# Minibinder variants against a CXXC motif containing zinc binding protein

The target was a CXXC motif containing zinc binding protein from Pentapetalae, possibly a single domain of it.

Target sequence: MVNYVLKITADLENLTNLQPSGGCDDPNFPYLFKLKCERCGEVTQKETCVTLNETFTPPGGRGTCHLVQKCKFCGREGNVTMIPGKGRPLTLEDSEGGEHAPLMVFDCRGYEPIDFGFGGFWKAEAESGTKFDEIDLSSGEEFTEYDEKGECPVMISNFRASFTVTK

Starting binder: QQEEEESEESKILKALKKILRFLQRVIHKILQAIMEAKDAGDDELKEELLEIFRKVKKMEKKVKFIIRNQ

Here is the predicted structure of the unmutated complex.
Amino acid sequence: MVNYVLKITADLENLTNLQPSGGCDDPNFPYLFKLKCERCGEVTQKETCVTLNETFTPPGGRGTCHLVQKCKFCGREGNVTMIPGKGRPLTLEDSEGGEHAPLMVFDCRGYEPIDFGFGGFWKAEAESGTKFDEIDLSSGEEFTEYDEKGECPVMISNFRASFTVTK
Amino acid sequence: QQEEEESEESKILKALKKILRFLQRVIHKILQAIMEAKDAGDDELKEELLEIFRKVKKMEKKVKFIIRNQ
């Protein structure tokens, strides 16, 4: 049993509180990443999508998980379980200090999560009170808008993520 | 052949990403012009530039949508 913390950072201009549109524990937010099989090292070709509201019972297992996966190369079965309650938004202060914010914890069995995909369901807010809640980061390219209330540009760029082993 | 089709799909995706980066450069230039018009107190020009900005943003969003569905 290995727990991985997904952490993100980005360069924010005139924006704070970058987070999934419904928050880190949004039951519908699609956490996207690839899986590396711990037995054979094969990496999934496509991103796996896990959400808090979609659960499974592992074959022969107990409780619930958020993904059941069989390695296409070696047949090793594993699963992923999300652990909510540990995430927070990325603040402007975090961005300026080069800090990462945790979004979600994953209990991974048989697999290592890698290559988190920034999808299309993000939000952030400006000091002026303007909310940007349709932010699409899925292209890998920057988000740039004009805050009409604050009369200034806003930007999200250089966004990146990592999975860090935790206890 | 399948490799040729995958190469053609990769070429299309690369072209779409170049278009997106070009649109983002245009967005940056329009934003610079908006801020210059604001600093000059030219509210009419600022509003005209904002109208252009909104149109370019709509194009950018559409290109992002096409890329996401590739």

All structures and outcomes here came from computed predictions, and no affinity was measured.

## The two helices along the target's strands

Upon p.His28Ile in the binder's first helix, the complex was predicted to form less readily than with the starting design, the first template. His28 had hydrogen-bonded to target Glu142 and lain against target Met155. Isoleucine, which cannot make that bond, kept no steady contact.

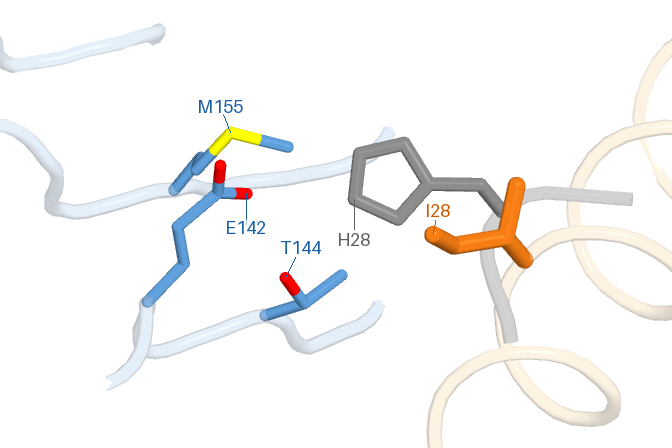
p.His28Ile near target Glu142, Thr144 and Met155, with the old side chain gray, the new one orange and target residues blue. In every panel, a dashed line is a polar contact in that particular model; the description keeps to bonds found in a majority of the models.

Against the template, p.Phe53Lys in the second helix gave far weaker predicted binding. Phe53 had rested on target Glu145 and Tyr146, and the variant could not be placed reliably. A flexible, charged chain probably could not substitute for the broad nonpolar ring.

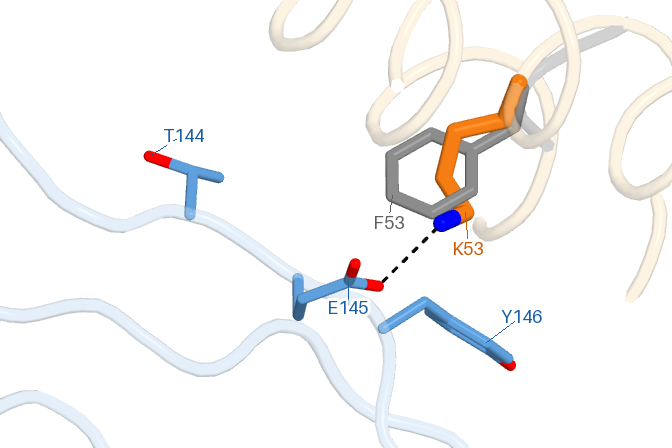
p.Phe53Lys beside target Thr144, Glu145 and Tyr146.

With p.Gln24Asn and p.Arg68Lys in place, predicted binding stayed about level. The shorter Asn24 only brushed target Glu141 and Glu142, losing glutamine's hydrogen bond to the Glu142 backbone. Lys68 formed a salt bridge with target Asp136, which arginine had merely grazed. Loss and gain may have cancelled.

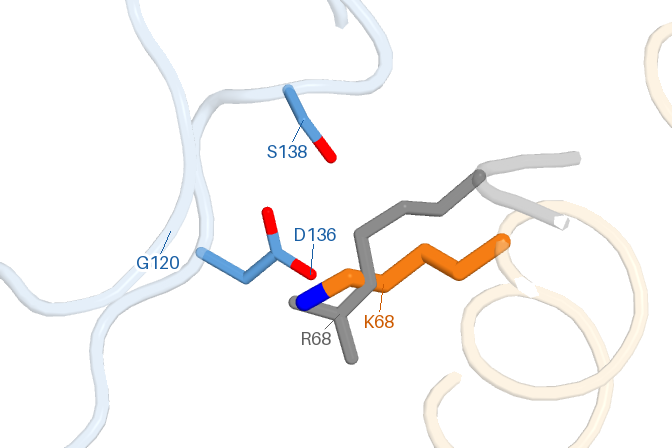
p.Arg68Lys near target Gly120, Asp136 and Ser138.

With p.Leu20Phe, p.Gln24Asp and p.Leu31Lys, the binder's modelled hold loosened greatly and its position became uncertain. Binder Leu20 and Gln24 had lain against target Glu141, and Leu31 against target Tyr146 and Pro153. An acid beside glutamates and a charge on a nonpolar patch were both plausible causes, but no replacement was isolated.

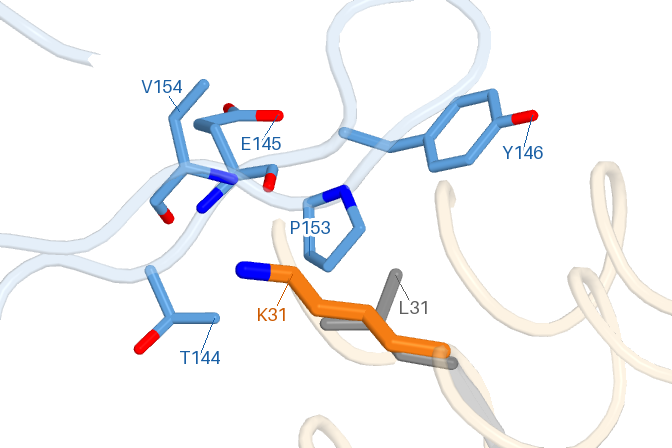
p.Leu31Lys near target Tyr146 and Pro153, with the variant laid onto the earlier design's pose.

The variant with p.His28Phe and p.Lys38Glu was a large predicted regression, with no dependable binding arrangement. Phenylalanine could not supply histidine's hydrogen bond to target Glu142. Binder Lys38 had touched target Glu151 and bonded to its backbone, so glutamate there may have added repulsion.

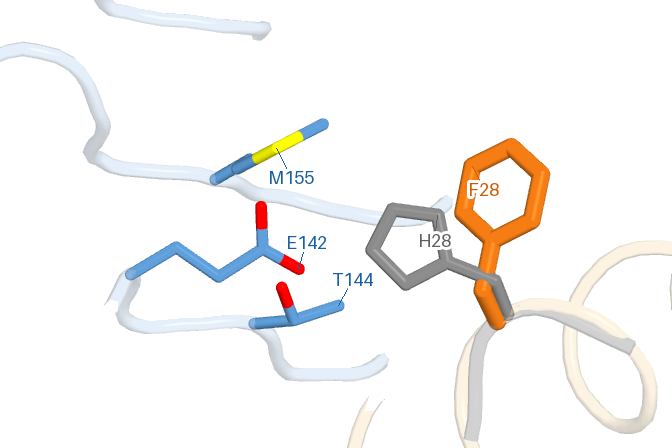
p.His28Phe near target Glu142, Thr144 and Met155, with the variant laid onto the earlier design's pose.

With p.Lys38Glu, p.Lys57Arg and p.Glu60Met applied, expected binding was sharply reduced, and the model again found no settled placement. Binder Lys57 had bonded to the backbone of target Thr144 and leaned on target Glu145, while Glu60 had no lasting contact. The repeated charge reversal at binder position 38 was a suspect, though the other replacements could have contributed.

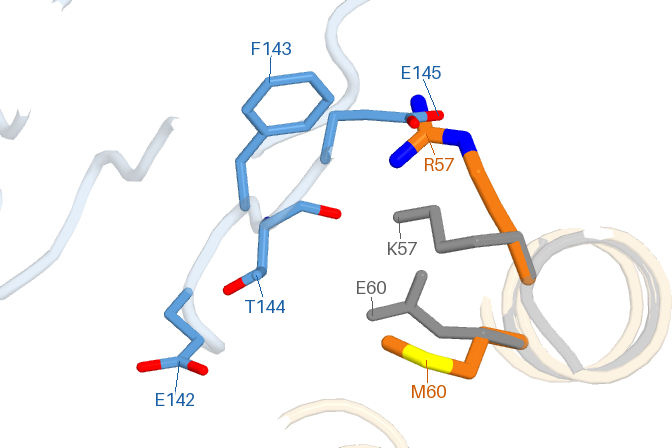
p.Lys57Arg and p.Glu60Met near target Glu142 to Glu145, with the variant laid onto the earlier design's pose.

## The binder's N-terminal loop and the Tyr146 patch

Upon p.Glu5Ser, the complex was predicted to form about as readily as before. Neither side chain in this binder loop made steady contact with the target. The template was retained.

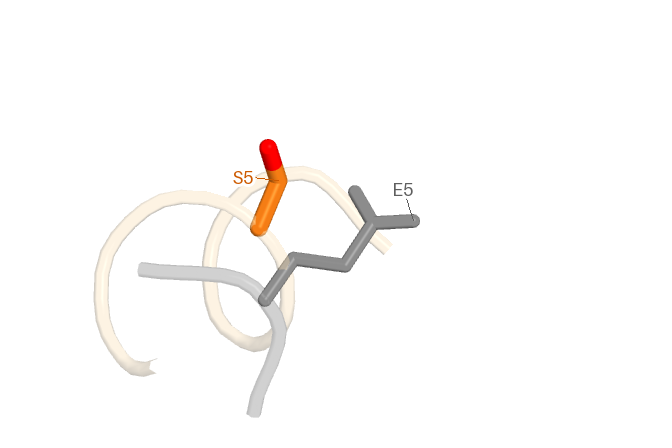
p.Glu5Ser, with the old binder laid onto the new pose and no target residue close enough to draw.

Compared with the template, p.Lys38Asp with p.Leu50Ala was weaker in prediction, and its placement was unreliable. Binder Leu50 had covered part of target Tyr146, which alanine was probably too small to reach. Aspartate also put an acid where lysine had met target Glu151, so either replacement could have been responsible.

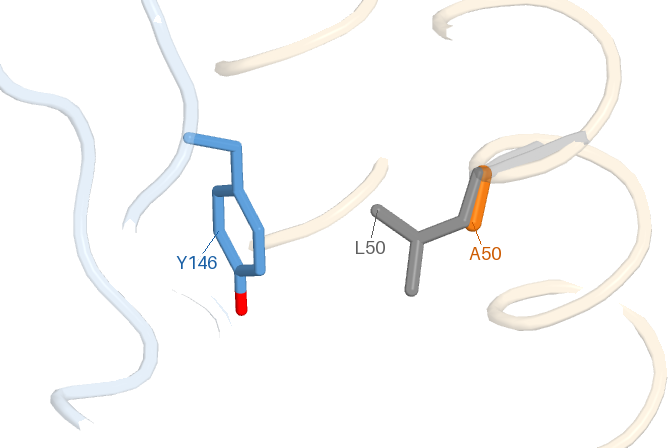
p.Leu50Ala beside target Tyr146, with the variant laid onto the earlier design's pose.

## The target's Asp136 to Glu142 loop

With p.Gln24Ile in place, predicted binding rose. Isoleucine gave up the backbone hydrogen bond to target Glu142 but fitted against both Glu141 and Glu142. Binder Lys64 also lost its bond to the target Asp136 backbone. Glutamate has a nonpolar stem, and covering these stems apparently outweighed the lost bonds. This variant became the template.

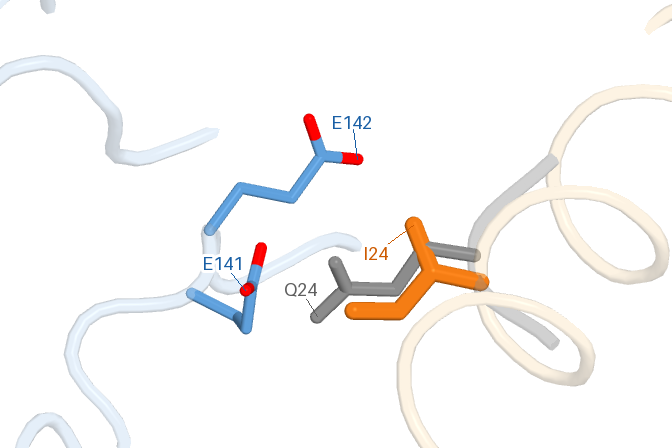
p.Gln24Ile beside target Glu141 and Glu142.

With p.Lys64Leu and p.Ile67Met, the computed hold on the target tightened. In the current template, Lys64 had bonded to the backbone of target Glu142, whereas leucine settled against target Asp136. Met67 lightly touched target Ser139, where isoleucine had made no steady contact. A closer fit along the loop may have helped, and both replacements were carried forward.

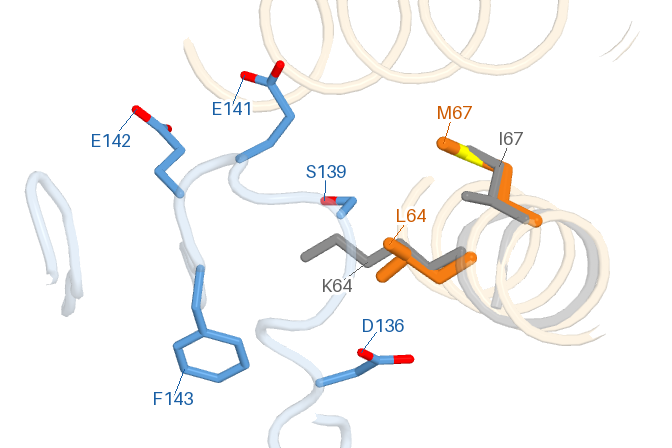
p.Lys64Leu and p.Ile67Met near target Asp136, Ser139 and Glu142.

## Around target Tyr146 and Glu151

The pair p.Ile34Glu and p.Lys46Arg was a predicted regression from the template. Both new side chains hydrogen-bonded to target Tyr146, and Glu34 still lay against it as isoleucine had. Binder Lys38 also regained its bond to the target Glu151 backbone. However, the salt bridge from binder position 46 to Glu151 disappeared, as did the contact of binder Met35 with target Pro153. The new bonds apparently did not repay those losses.

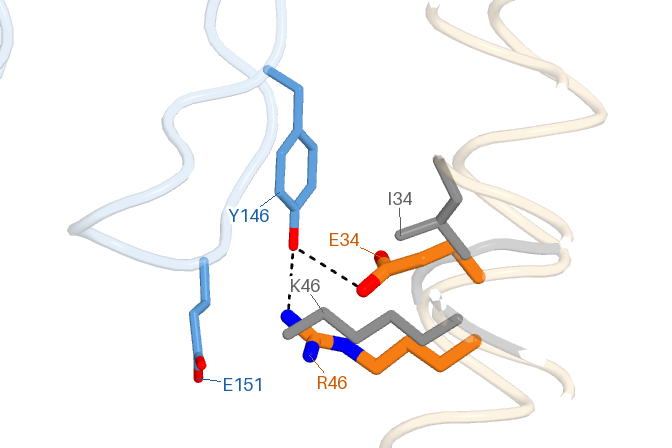
p.Lys46Arg and p.Ile34Glu beside target Tyr146 and Glu151.

With p.Ile24Val, p.Lys38Glu and p.Phe53Leu applied, modelled binding was greatly reduced and no trustworthy complex emerged. Valine offered less surface to target Glu141 and Glu142, and leucine removed the ring that had met target Glu145 and Tyr146. An acid again replaced the lysine beside target Glu151. Their separate effects were unresolved.

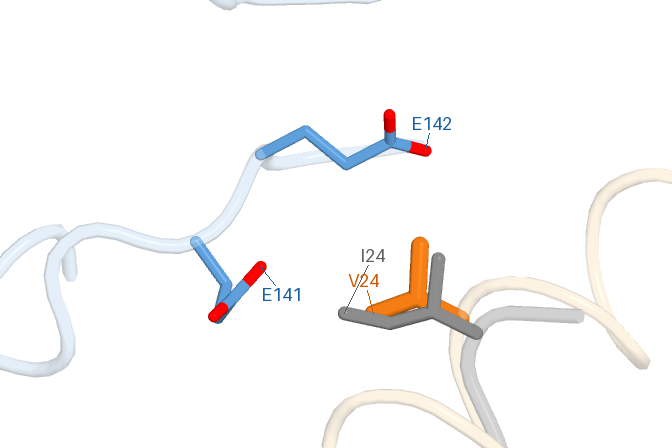
p.Ile24Val near target Glu141 and Glu142, with the variant laid onto the earlier design's pose.

## The target's glutamates from Glu141 to Glu148

Upon p.Lys17Arg, p.Ile19Arg and p.Leu50Ile, the complex was predicted to form more readily. Arg17 kept lysine's salt bridge to target Glu141 and its bond to the target Ser139 backbone. Binder position 19 stayed out of steady contact, and Ile50 lay on target Tyr146 as leucine had. The clearest gain was indirect: binder Arg54 added a salt bridge to target Glu145 and a bond to the Tyr146 backbone. No single replacement could be credited, and all three entered the template.

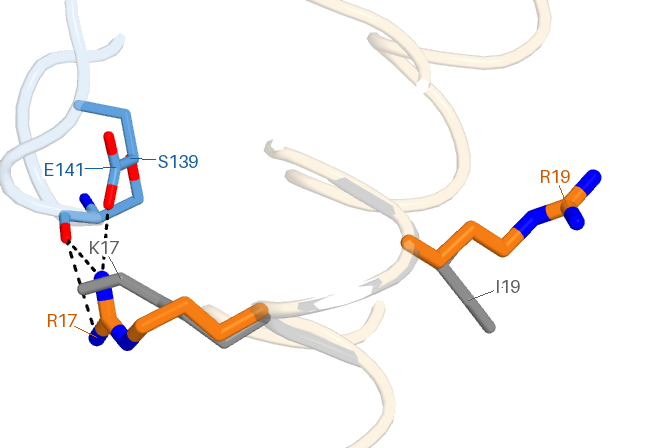
p.Lys17Arg and p.Ile19Arg, with target Ser139 and Glu141.

Set against this template, p.Leu20Thr with p.Ile27Val gave weaker predicted binding. Threonine lost leucine's contact with target Glu141 and only skimmed target Ser139, while Val27 still met target Thr144. The lost cover over Glu141 seemed the likelier cause, although both side chains had shrunk.

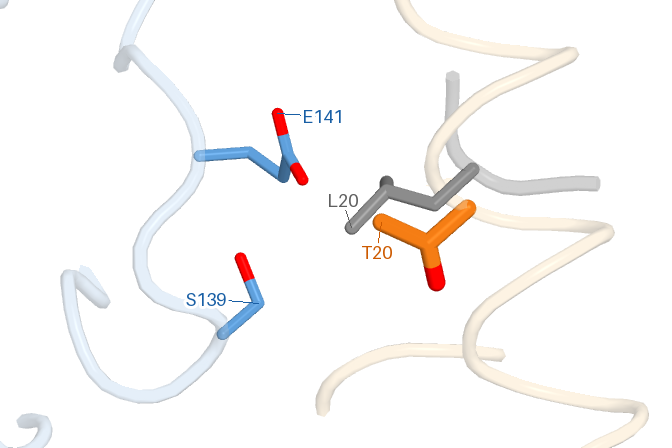
p.Leu20Thr near target Ser139 and Glu141.

With p.Leu20Gln, p.Arg21Ser and p.Leu64His in place, predicted binding fell steeply. Gln20 still touched target Glu141 and bonded to target Ser139. His64 bonded to target Asp136, which leucine had by then only grazed. Elsewhere, binder Lys38 bonded to the target Glu151 backbone and binder Lys61 paired with target Glu145. But Ser21 lacked arginine's salt bridge to Glu141, binder Arg17 lost its own, and binder Arg54 let go of Glu145 and the Tyr146 backbone. These losses probably outweighed the new polar contacts.

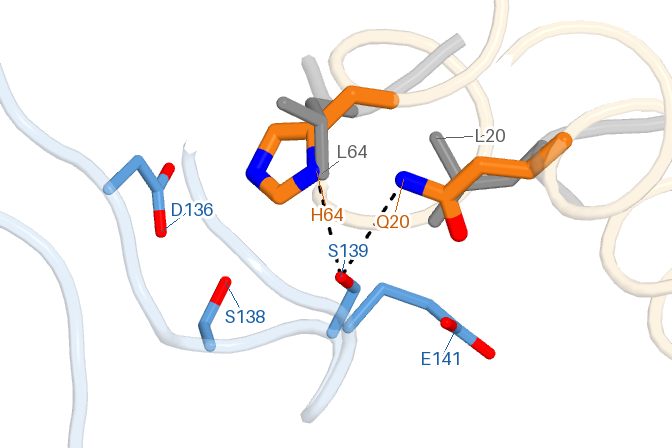
p.Leu64His and p.Leu20Gln near target Asp136, Ser139 and Glu141.

With p.Arg54Met, the binder's predicted hold loosened. Arginine had formed salt bridges to target Glu145 and Glu148 and bonded to the target Tyr146 backbone. Uncharged methionine made only a glancing contact with Glu148. Binder Lys61 picked up Glu145, apparently without making up the difference.

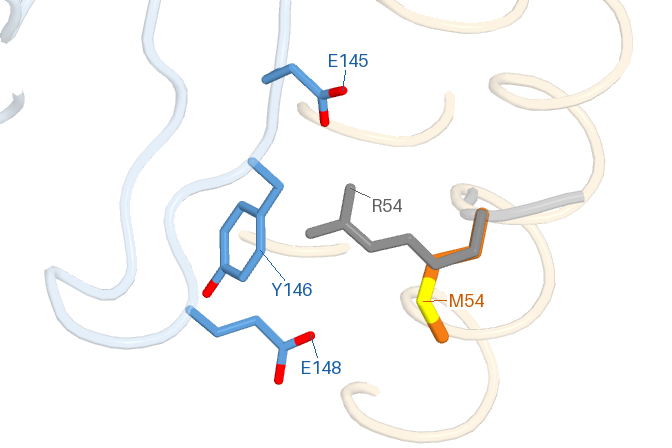
p.Arg54Met beside target Glu145, Tyr146 and Glu148.

## The resulting interface

The best design carried p.Lys17Arg, p.Ile19Arg, p.Gln24Ile, p.Leu50Ile, p.Lys64Leu and p.Ile67Met. Its interface was modelled with confidence, and its predicted binding was far better than that of the start.

Final binder: QQEEEESEESKILKALRKRLRFLIRVIHKILQAIMEAKDAGDDELKEELIEIFRKVKKMEKKVLFIMRNQ

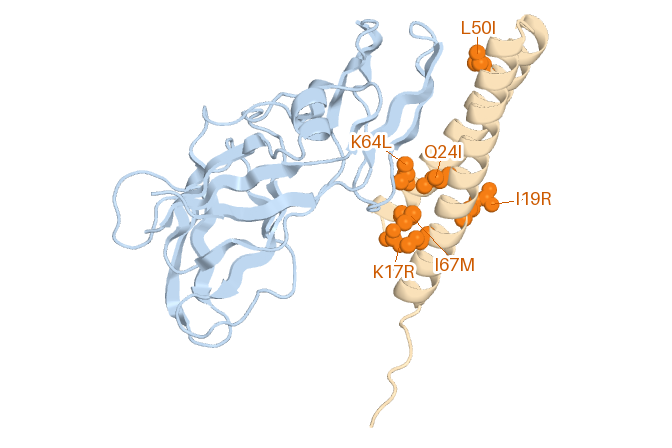
The whole final complex, with the target pale blue, the binder pale orange and side chains that differ from the start as orange spheres.

The predictions favored a nonpolar center on the binder. Leu31, Ile34, Met35, Ile50 and Phe53 covered the target's Tyr146 and Pro153 patch, with Ile27 on target Thr144. Binder Leu20 and Ile24 covered the target's Glu141 and Glu142 stretch, where His28 added a hydrogen bond.

Around this center, the predictions favored positive side chains facing the target's acids: binder Arg17 and Arg21 at Glu141, Arg54 at Glu145 and Glu148, Lys57 at Thr144 and Glu145, Lys38 and Lys46 at Glu151, and Arg68 at Asp136. Single replacements directly supported binder Ile24, His28, Phe53 and Arg54, while the other assignments rested on contacts and combined changes.

The predictions disfavored charges or smaller side chains in the nonpolar center, and trading salt bridges for scattered hydrogen bonds. Every variant with an acid at binder position 38 also fared worse, although that change was never tried alone.